Q: The target is a DUF2203 domain-containing protein from Actinomycetota, possibly just one domain of it: MFTLAEARSELTTLLPVLDEIVRLRADAAELAVGGSSLGGLPEFKAAQARLDELMETVQKTGAELKGFAPLLVDFPSEMDGVPVLLCWLEGDRELTWYHRADLGFAGRRPL

The starting design is a 93-residue minibinder: RRQPYGVMFKPDPDDPDKLNAFMILDDTDASYSGIVPAADVPDGIVDSLTLVLEDEDGNEVDITFEKAVIMVMKQNGEIVAPLVAPERTIRPR

How does it sit on the target?

A: All structures and binding effects described here are computed, not measured. The binder's Val69, Met71, Met73 and Val84 lie against a helical target face that includes Ala28, Phe44, Leu51 and Met55. Binder Met8 and Pro82 meet the target's loop residue Phe68, and binder Ile24 reaches target Pro70, Leu72 and Phe105.

Q: The first step mutates binder valine 72 to arginine and valine 80 to serine. What happens?

A: Val72, in a loop, hydrogen-bonds through its backbone to target Gln48, and strand residue Val80 grazes target Met55. The pair is predicted to impair binding severely. No reliable bound arrangement emerges, so contacts cannot explain the loss. The start remains the incumbent, the design on which the next step builds.

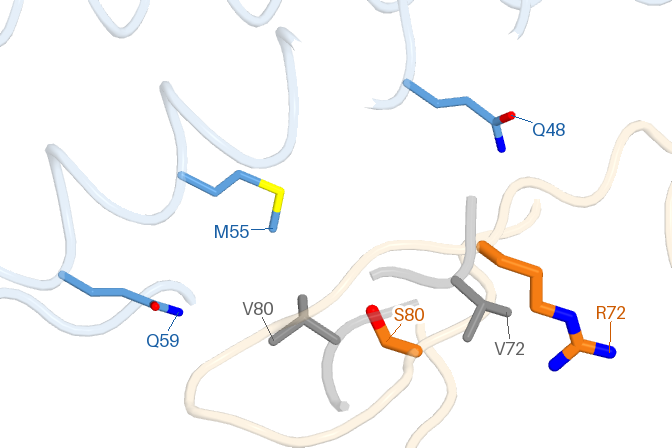
Valine 72 to arginine and valine 80 to serine near target Gln48, Met55 and Gln59, with old side chains gray, new ones orange and target residues blue. These views use one predicted model apiece and draw its polar contacts as dashes; only those that persist from model to model count as bonds in the text.

Q: What about proline 4 to methionine with isoleucine 70 to phenylalanine?

A: The binder's loop residue Pro4 rests against target Arg25 and Ala29, while strand residue Ile70 skims target Phe44. Predicted binding is greatly impaired. Met4 only brushes the target, and Phe70 finds no lasting partner. Proline's rigidity may help hold the loop in place, but either mutation could be responsible.

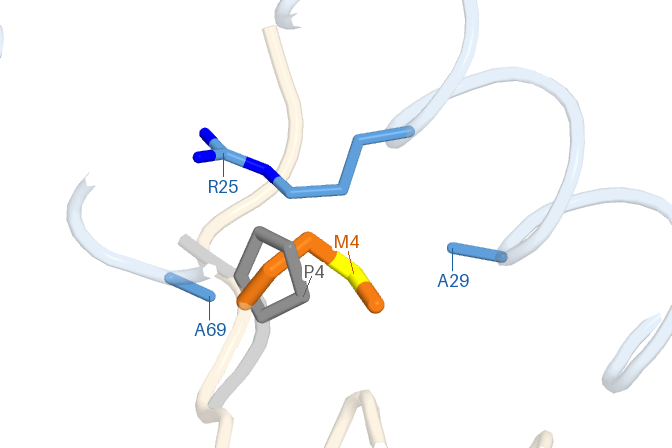
Proline 4 to methionine beside target Arg25, Ala29 and Ala69.

Q: And methionine 71 to tyrosine?

A: From its strand, Met71 contacts target Ala28, Phe44, Gln48, Leu51 and Phe68. This mutation alone is predicted to impair binding sharply. Tyr71 keeps those partners except Phe68. A flexible, nonpolar chain probably fits this largely hydrophobic site better than a rigid ring bearing a hydroxyl.

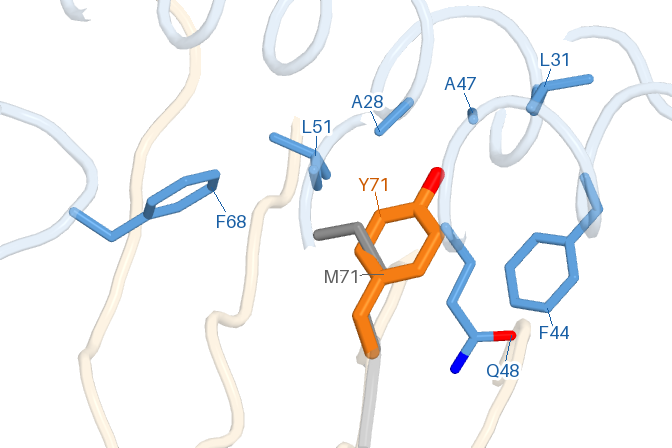
Methionine 71 to tyrosine among target Ala28, Phe44, Gln48, Leu51 and Phe68.

Q: How do glycine 6 to leucine and lysine 10 to leucine fare?

A: Both sit in the binder's first strand. Gly6 makes a backbone-to-backbone hydrogen bond with target Ala69, and Lys10 bonds to the backbone of target Leu65. The step is predicted to impair binding heavily, and the variant cannot be placed with confidence. Leucine may crowd position 6, and its side chain cannot hydrogen-bond at position 10.

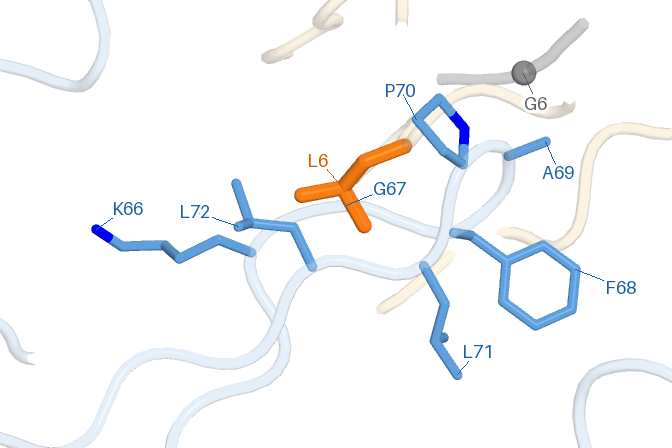
Glycine 6 to leucine, laid onto the incumbent's pose, near target Phe68, Ala69 and Pro70.

Q: What follows from aspartate 43 to glutamine and isoleucine 70 to threonine?

A: Asp43, in a binder loop, forms a salt bridge with target Lys45 and a hydrogen bond with target Gln48; Ile70 lightly touches target Phe44. A large impairment of binding is predicted. The binder shifts, Gln43 meets target Ala32, Thr70 has no stable contact, and binder Val72 loses its bond to target Gln48. Lost polar anchoring could contribute, as could a disturbed strand at position 70.

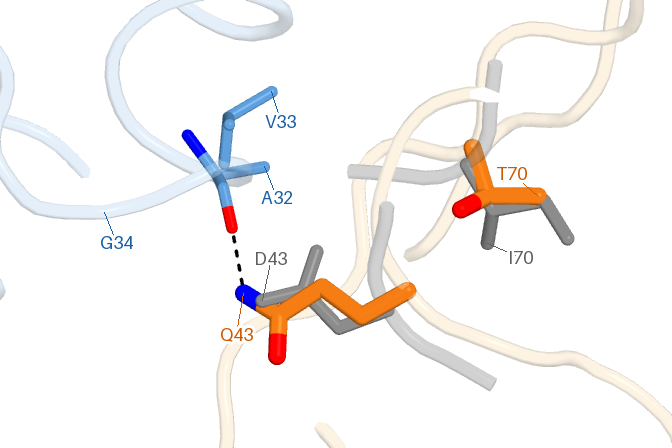
Aspartate 43 to glutamine and isoleucine 70 to threonine, with the old binder laid onto the new pose, and target Ala32, Val33 and Gly34.

Q: Suppose the mutations are glycine 44 to methionine and valine 84 to tyrosine?

A: The binder's loop residue Gly44 just reaches target Phe44, and strand residue Val84 nestles among target Arg25, Ala28, Ala29 and Phe68. Together the mutations are predicted to impair binding greatly. The pose moves, Met44 holds no contact, and Tyr84 keeps only target Arg25 and Ala29. The ring may be too bulky, though its effect is not isolated.

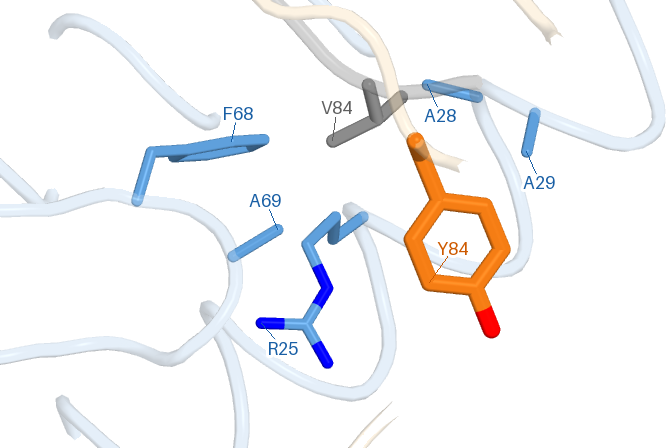
Valine 84 to tyrosine near target Arg25, Ala28, Ala29 and Phe68.

Q: What does isoleucine 70 to tryptophan do?

A: Ile70 has only its glancing contact with target Phe44. Even so, the mutation is predicted to impair binding severely. Trp70 grazes target Gln48, while binder Pro4, Asp43 and Val69 lose contacts with target Arg25, Lys45 and Ala28, respectively. Since the phenylalanine and threonine variants also fare badly, isoleucine may support the binder's own structure here.

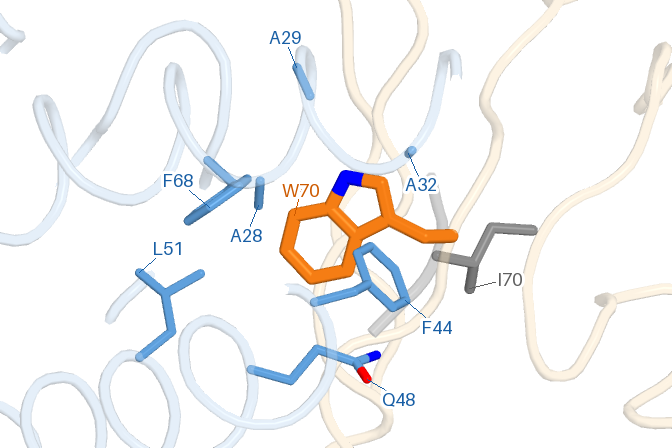
Isoleucine 70 to tryptophan with target Ala28, Phe44 and Gln48.

Q: And methionine 73 to valine?

A: Met73 extends from a strand to target Leu51, Asp52 and Met55. Predicted binding is essentially unchanged, so the start stays the incumbent. Val73 retains target Asp52 and Met55, suggesting that reaching Leu51 from here is dispensable.

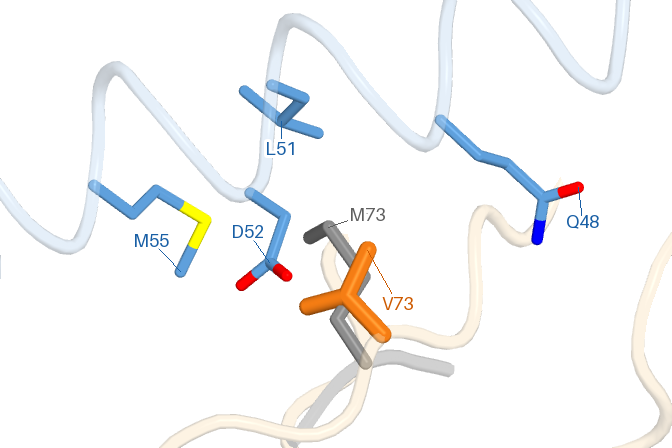
Methionine 73 to valine beside target Leu51, Asp52 and Met55.

Q: What comes of phenylalanine 22 to isoleucine with valine 84 to methionine?

A: Strand residue Phe22 lightly touches target Lys66, Leu72 and Phe105, and Val84 sits against target Arg25, Ala28, Ala29 and Phe68. This step is predicted to impair binding. Ile22 brushes only target Lys66. Met84 keeps valine's partners, but binder Pro4 and Val69 lose target Ala29 and Ala28, respectively. Extra bulk at 84 may again interfere, or the missing ring at 22 may matter.

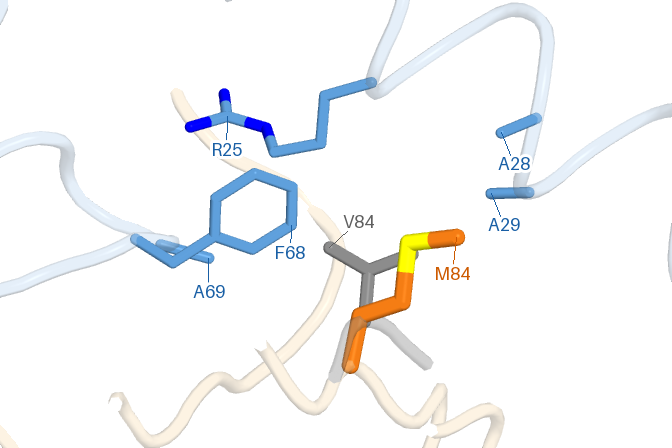
Valine 84 to methionine among target Arg25, Ala28, Ala29 and Phe68.

Q: How about proline 86 to alanine?

A: Pro86, in a loop, skims target Ala32. The mutation is predicted to improve binding, and this variant becomes the incumbent. Ala86 merely grazes target Val33, while binder Gly6, Asp26 and Asp43 lose their links to target Ala69, Pro70 and Lys45, respectively. The contacts do not explain the gain.

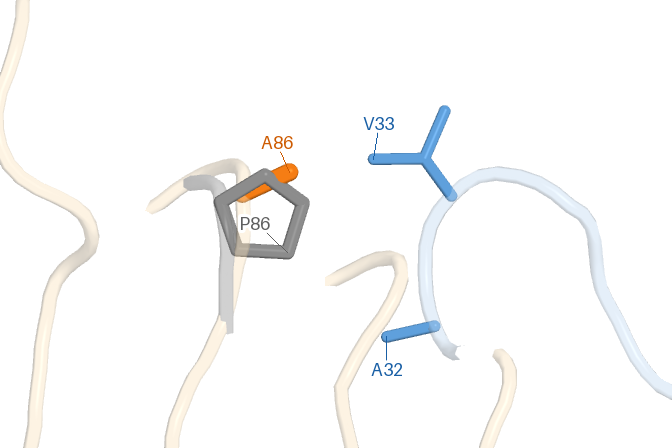
Proline 86 to alanine near target Ala32 and Val33.

Q: What happens with aspartate 26 to alanine and aspartate 29 to lysine?

A: In the incumbent, loop residue Asp26 has no persistent partner, and strand residue Asp29 forms a salt bridge with target Arg108. Predicted binding improves, and both mutations carry forward. Ala26 lies against target Pro70, and Lys29 trades the salt bridge for contact with target Leu89. These nonpolar partners may prefer a methyl group and lysine's hydrocarbon stem to carboxylates, though neither mutation can be credited alone.

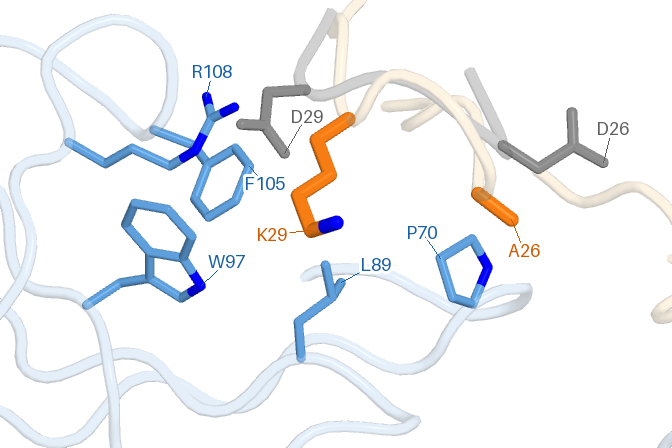
Aspartate 29 to lysine and aspartate 26 to alanine with target Pro70, Leu89 and Arg108.

Q: And tyrosine 5 to histidine with alanine 86 to tyrosine?

A: Tyr5, in the first strand, brushes target Ala69, as Ala86 does target Val33. The pair is predicted to improve binding and joins the incumbent. His5 remains marginal, but Tyr86 covers target Ala29, Glu30 and Val33 and hydrogen-bonds to Glu30. Binder Gly6 regains its backbone bond, and binder Phe22 and Ser31 settle against target Phe105, while binder Lys10 loses a salt bridge with target Glu64. Tyrosine's ring and hydroxyl plausibly suit this partly polar helix surface, although His5 may contribute.

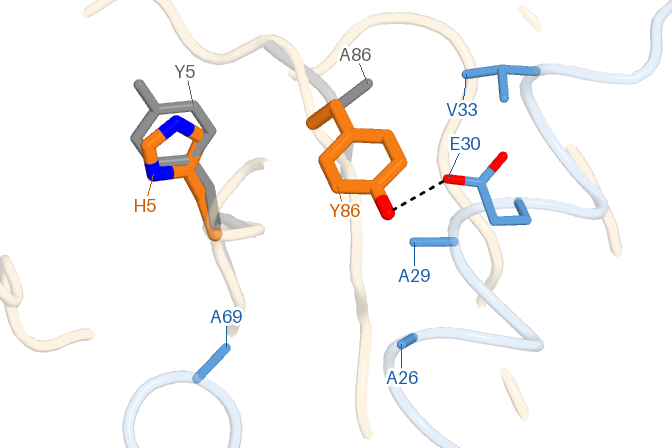
Alanine 86 to tyrosine and tyrosine 5 to histidine with target Ala29, Glu30, Val33 and Ala69.

Q: What about isoleucine 24 to arginine and methionine 73 to phenylalanine?

A: Strand residue Ile24 contacts target Pro70, Leu72 and Phe105; Met73 contacts target Leu51, Asp52 and Met55. The prediction is impaired binding. Phe73 adds target Gln48, but Arg24 keeps only target Phe105, from which binder Phe22 and Ser31 withdraw. Placing a charge on that hydrophobic patch is a likely cost, though Phe73 may share the blame.

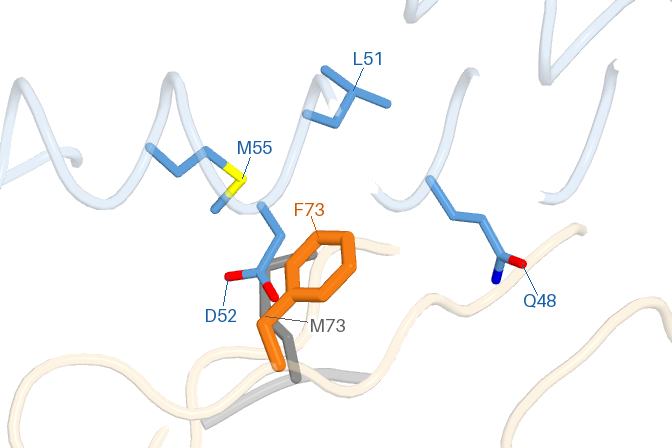
Methionine 73 to phenylalanine beside target Gln48, Leu51, Asp52 and Met55.

Q: How does lysine 10 to glutamine fare?

A: Lys10 hydrogen-bonds to the backbone of target Leu65. Predicted binding holds about level, and the incumbent keeps lysine. Gln10 makes the same bond, so donating it probably matters more than carrying a charge.

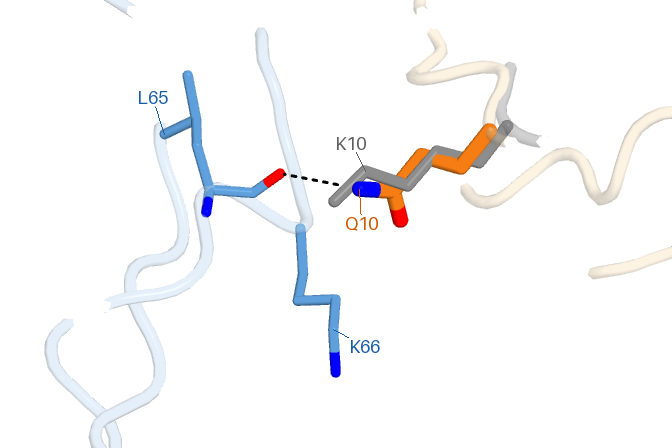
Lysine 10 to glutamine near target Leu65 and Lys66.

Q: And glutamine 75 to isoleucine with asparagine 76 to aspartate?

A: Gln75, on a strand, hydrogen-bonds to target Asp52 and Glu56 and lies against target Met55; loop residue Asn76 grazes target Gln59. Little change in binding is predicted, and neither mutation is kept. Ile75 contacts target Met55, Glu56 and Gln59, while Asp76 stays peripheral. Nonpolar contact may offset the lost hydrogen bonds.

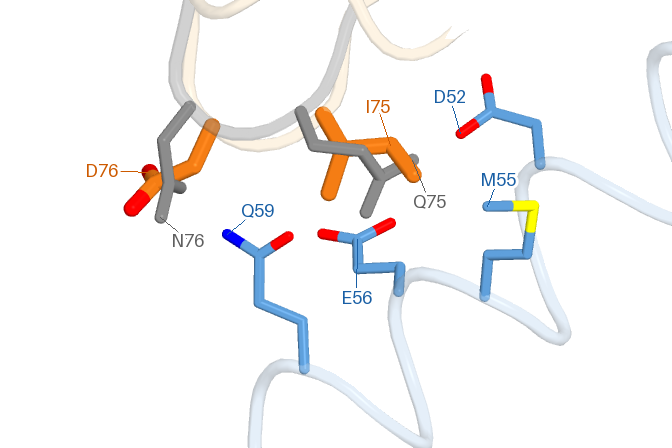
Glutamine 75 to isoleucine and asparagine 76 to aspartate with target Asp52, Met55, Glu56 and Gln59.

Q: What does aspartate 43 to asparagine do?

A: Asp43 now rests on target Phe44 and hydrogen-bonds to target Gln48. Binding is predicted to stay much the same, so the incumbent stands. Asn43 preserves both interactions, and binder Met71 adds target Ala47. A short polar side chain seems sufficient, charged or not.

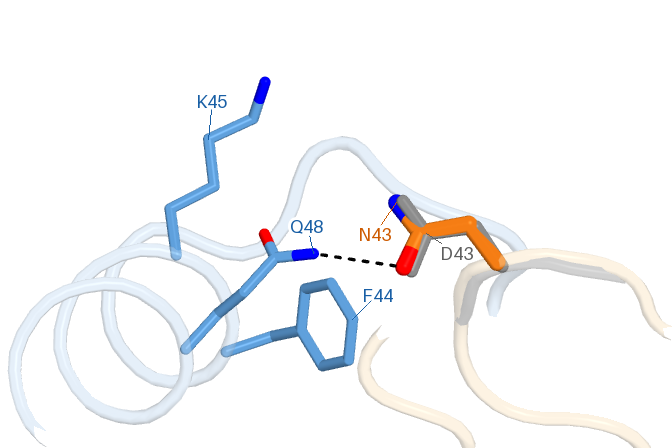
Aspartate 43 to asparagine near target Phe44, Lys45 and Gln48.

Q: What follows from glycine 6 to tryptophan and lysine 10 to methionine?

A: Gly6 and Lys10 bond to the target backbone at Ala69 and Leu65, respectively. The step is predicted to impair binding greatly. Trp6 touches target Arg25, Ala29, Phe68 and Ala69, and Met10 skims target Leu65, but both hydrogen bonds disappear. Binder Pro4 swaps target Arg25 for Ala29, and binder Ala26 loses target Pro70. As with the leucine pair, crowding at 6 or a missing donor at 10 could explain it.

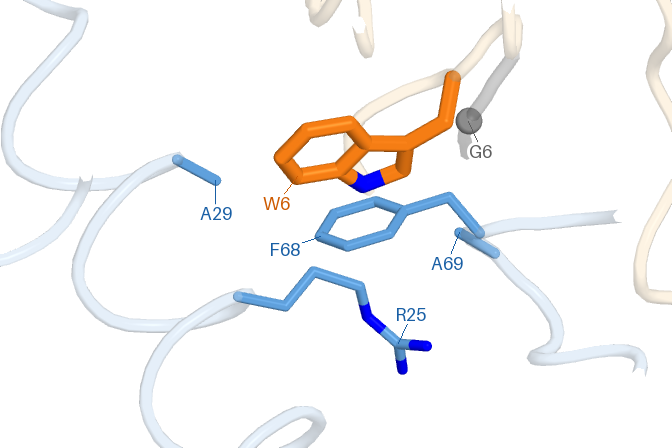
Glycine 6 to tryptophan among target Arg25, Ala29, Phe68 and Ala69.

Q: Which design comes out best?

A: It carries tyrosine 5 to histidine, aspartate 26 to alanine, aspartate 29 to lysine and proline 86 to tyrosine, by way of alanine. It is predicted to bind far better than the start, with a confidently modelled interface. Its sequence is: RRQPHGVMFKPDPDDPDKLNAFMILADTKASYSGIVPAADVPDGIVDSLTLVLEDEDGNEVDITFEKAVIMVMKQNGEIVAPLVAYERTIRPR

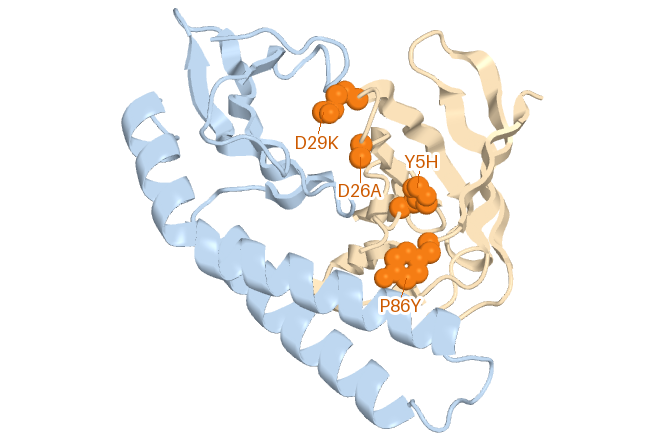
The final complex, with the target pale blue, the binder pale orange and side chains that differ from the start as orange spheres.

Q: What does this target want from a binder?

A: The predictions favor a closely fitted nonpolar core, with the binder's flexible Met71 and compact Val84 against the target helices and Ile24 and Phe22 on the patch around target Phe105. Around that core they favor Tyr86 beside target Glu30, and Ala26 with Lys29 in place of aspartates. They also favor binder Gly6, a hydrogen-bond donor at 10 and a short polar residue at 43, while binder positions 73 and 75 allow some variation.

They argue against aromatic rings at binder positions 70 and 71, and for keeping Ile70 despite its scant contact. Bulk at 6 or 84 and a charge at 24 also look best avoided, although that evidence, like the support for Ala26, Lys29 and Tyr86, comes from paired mutations.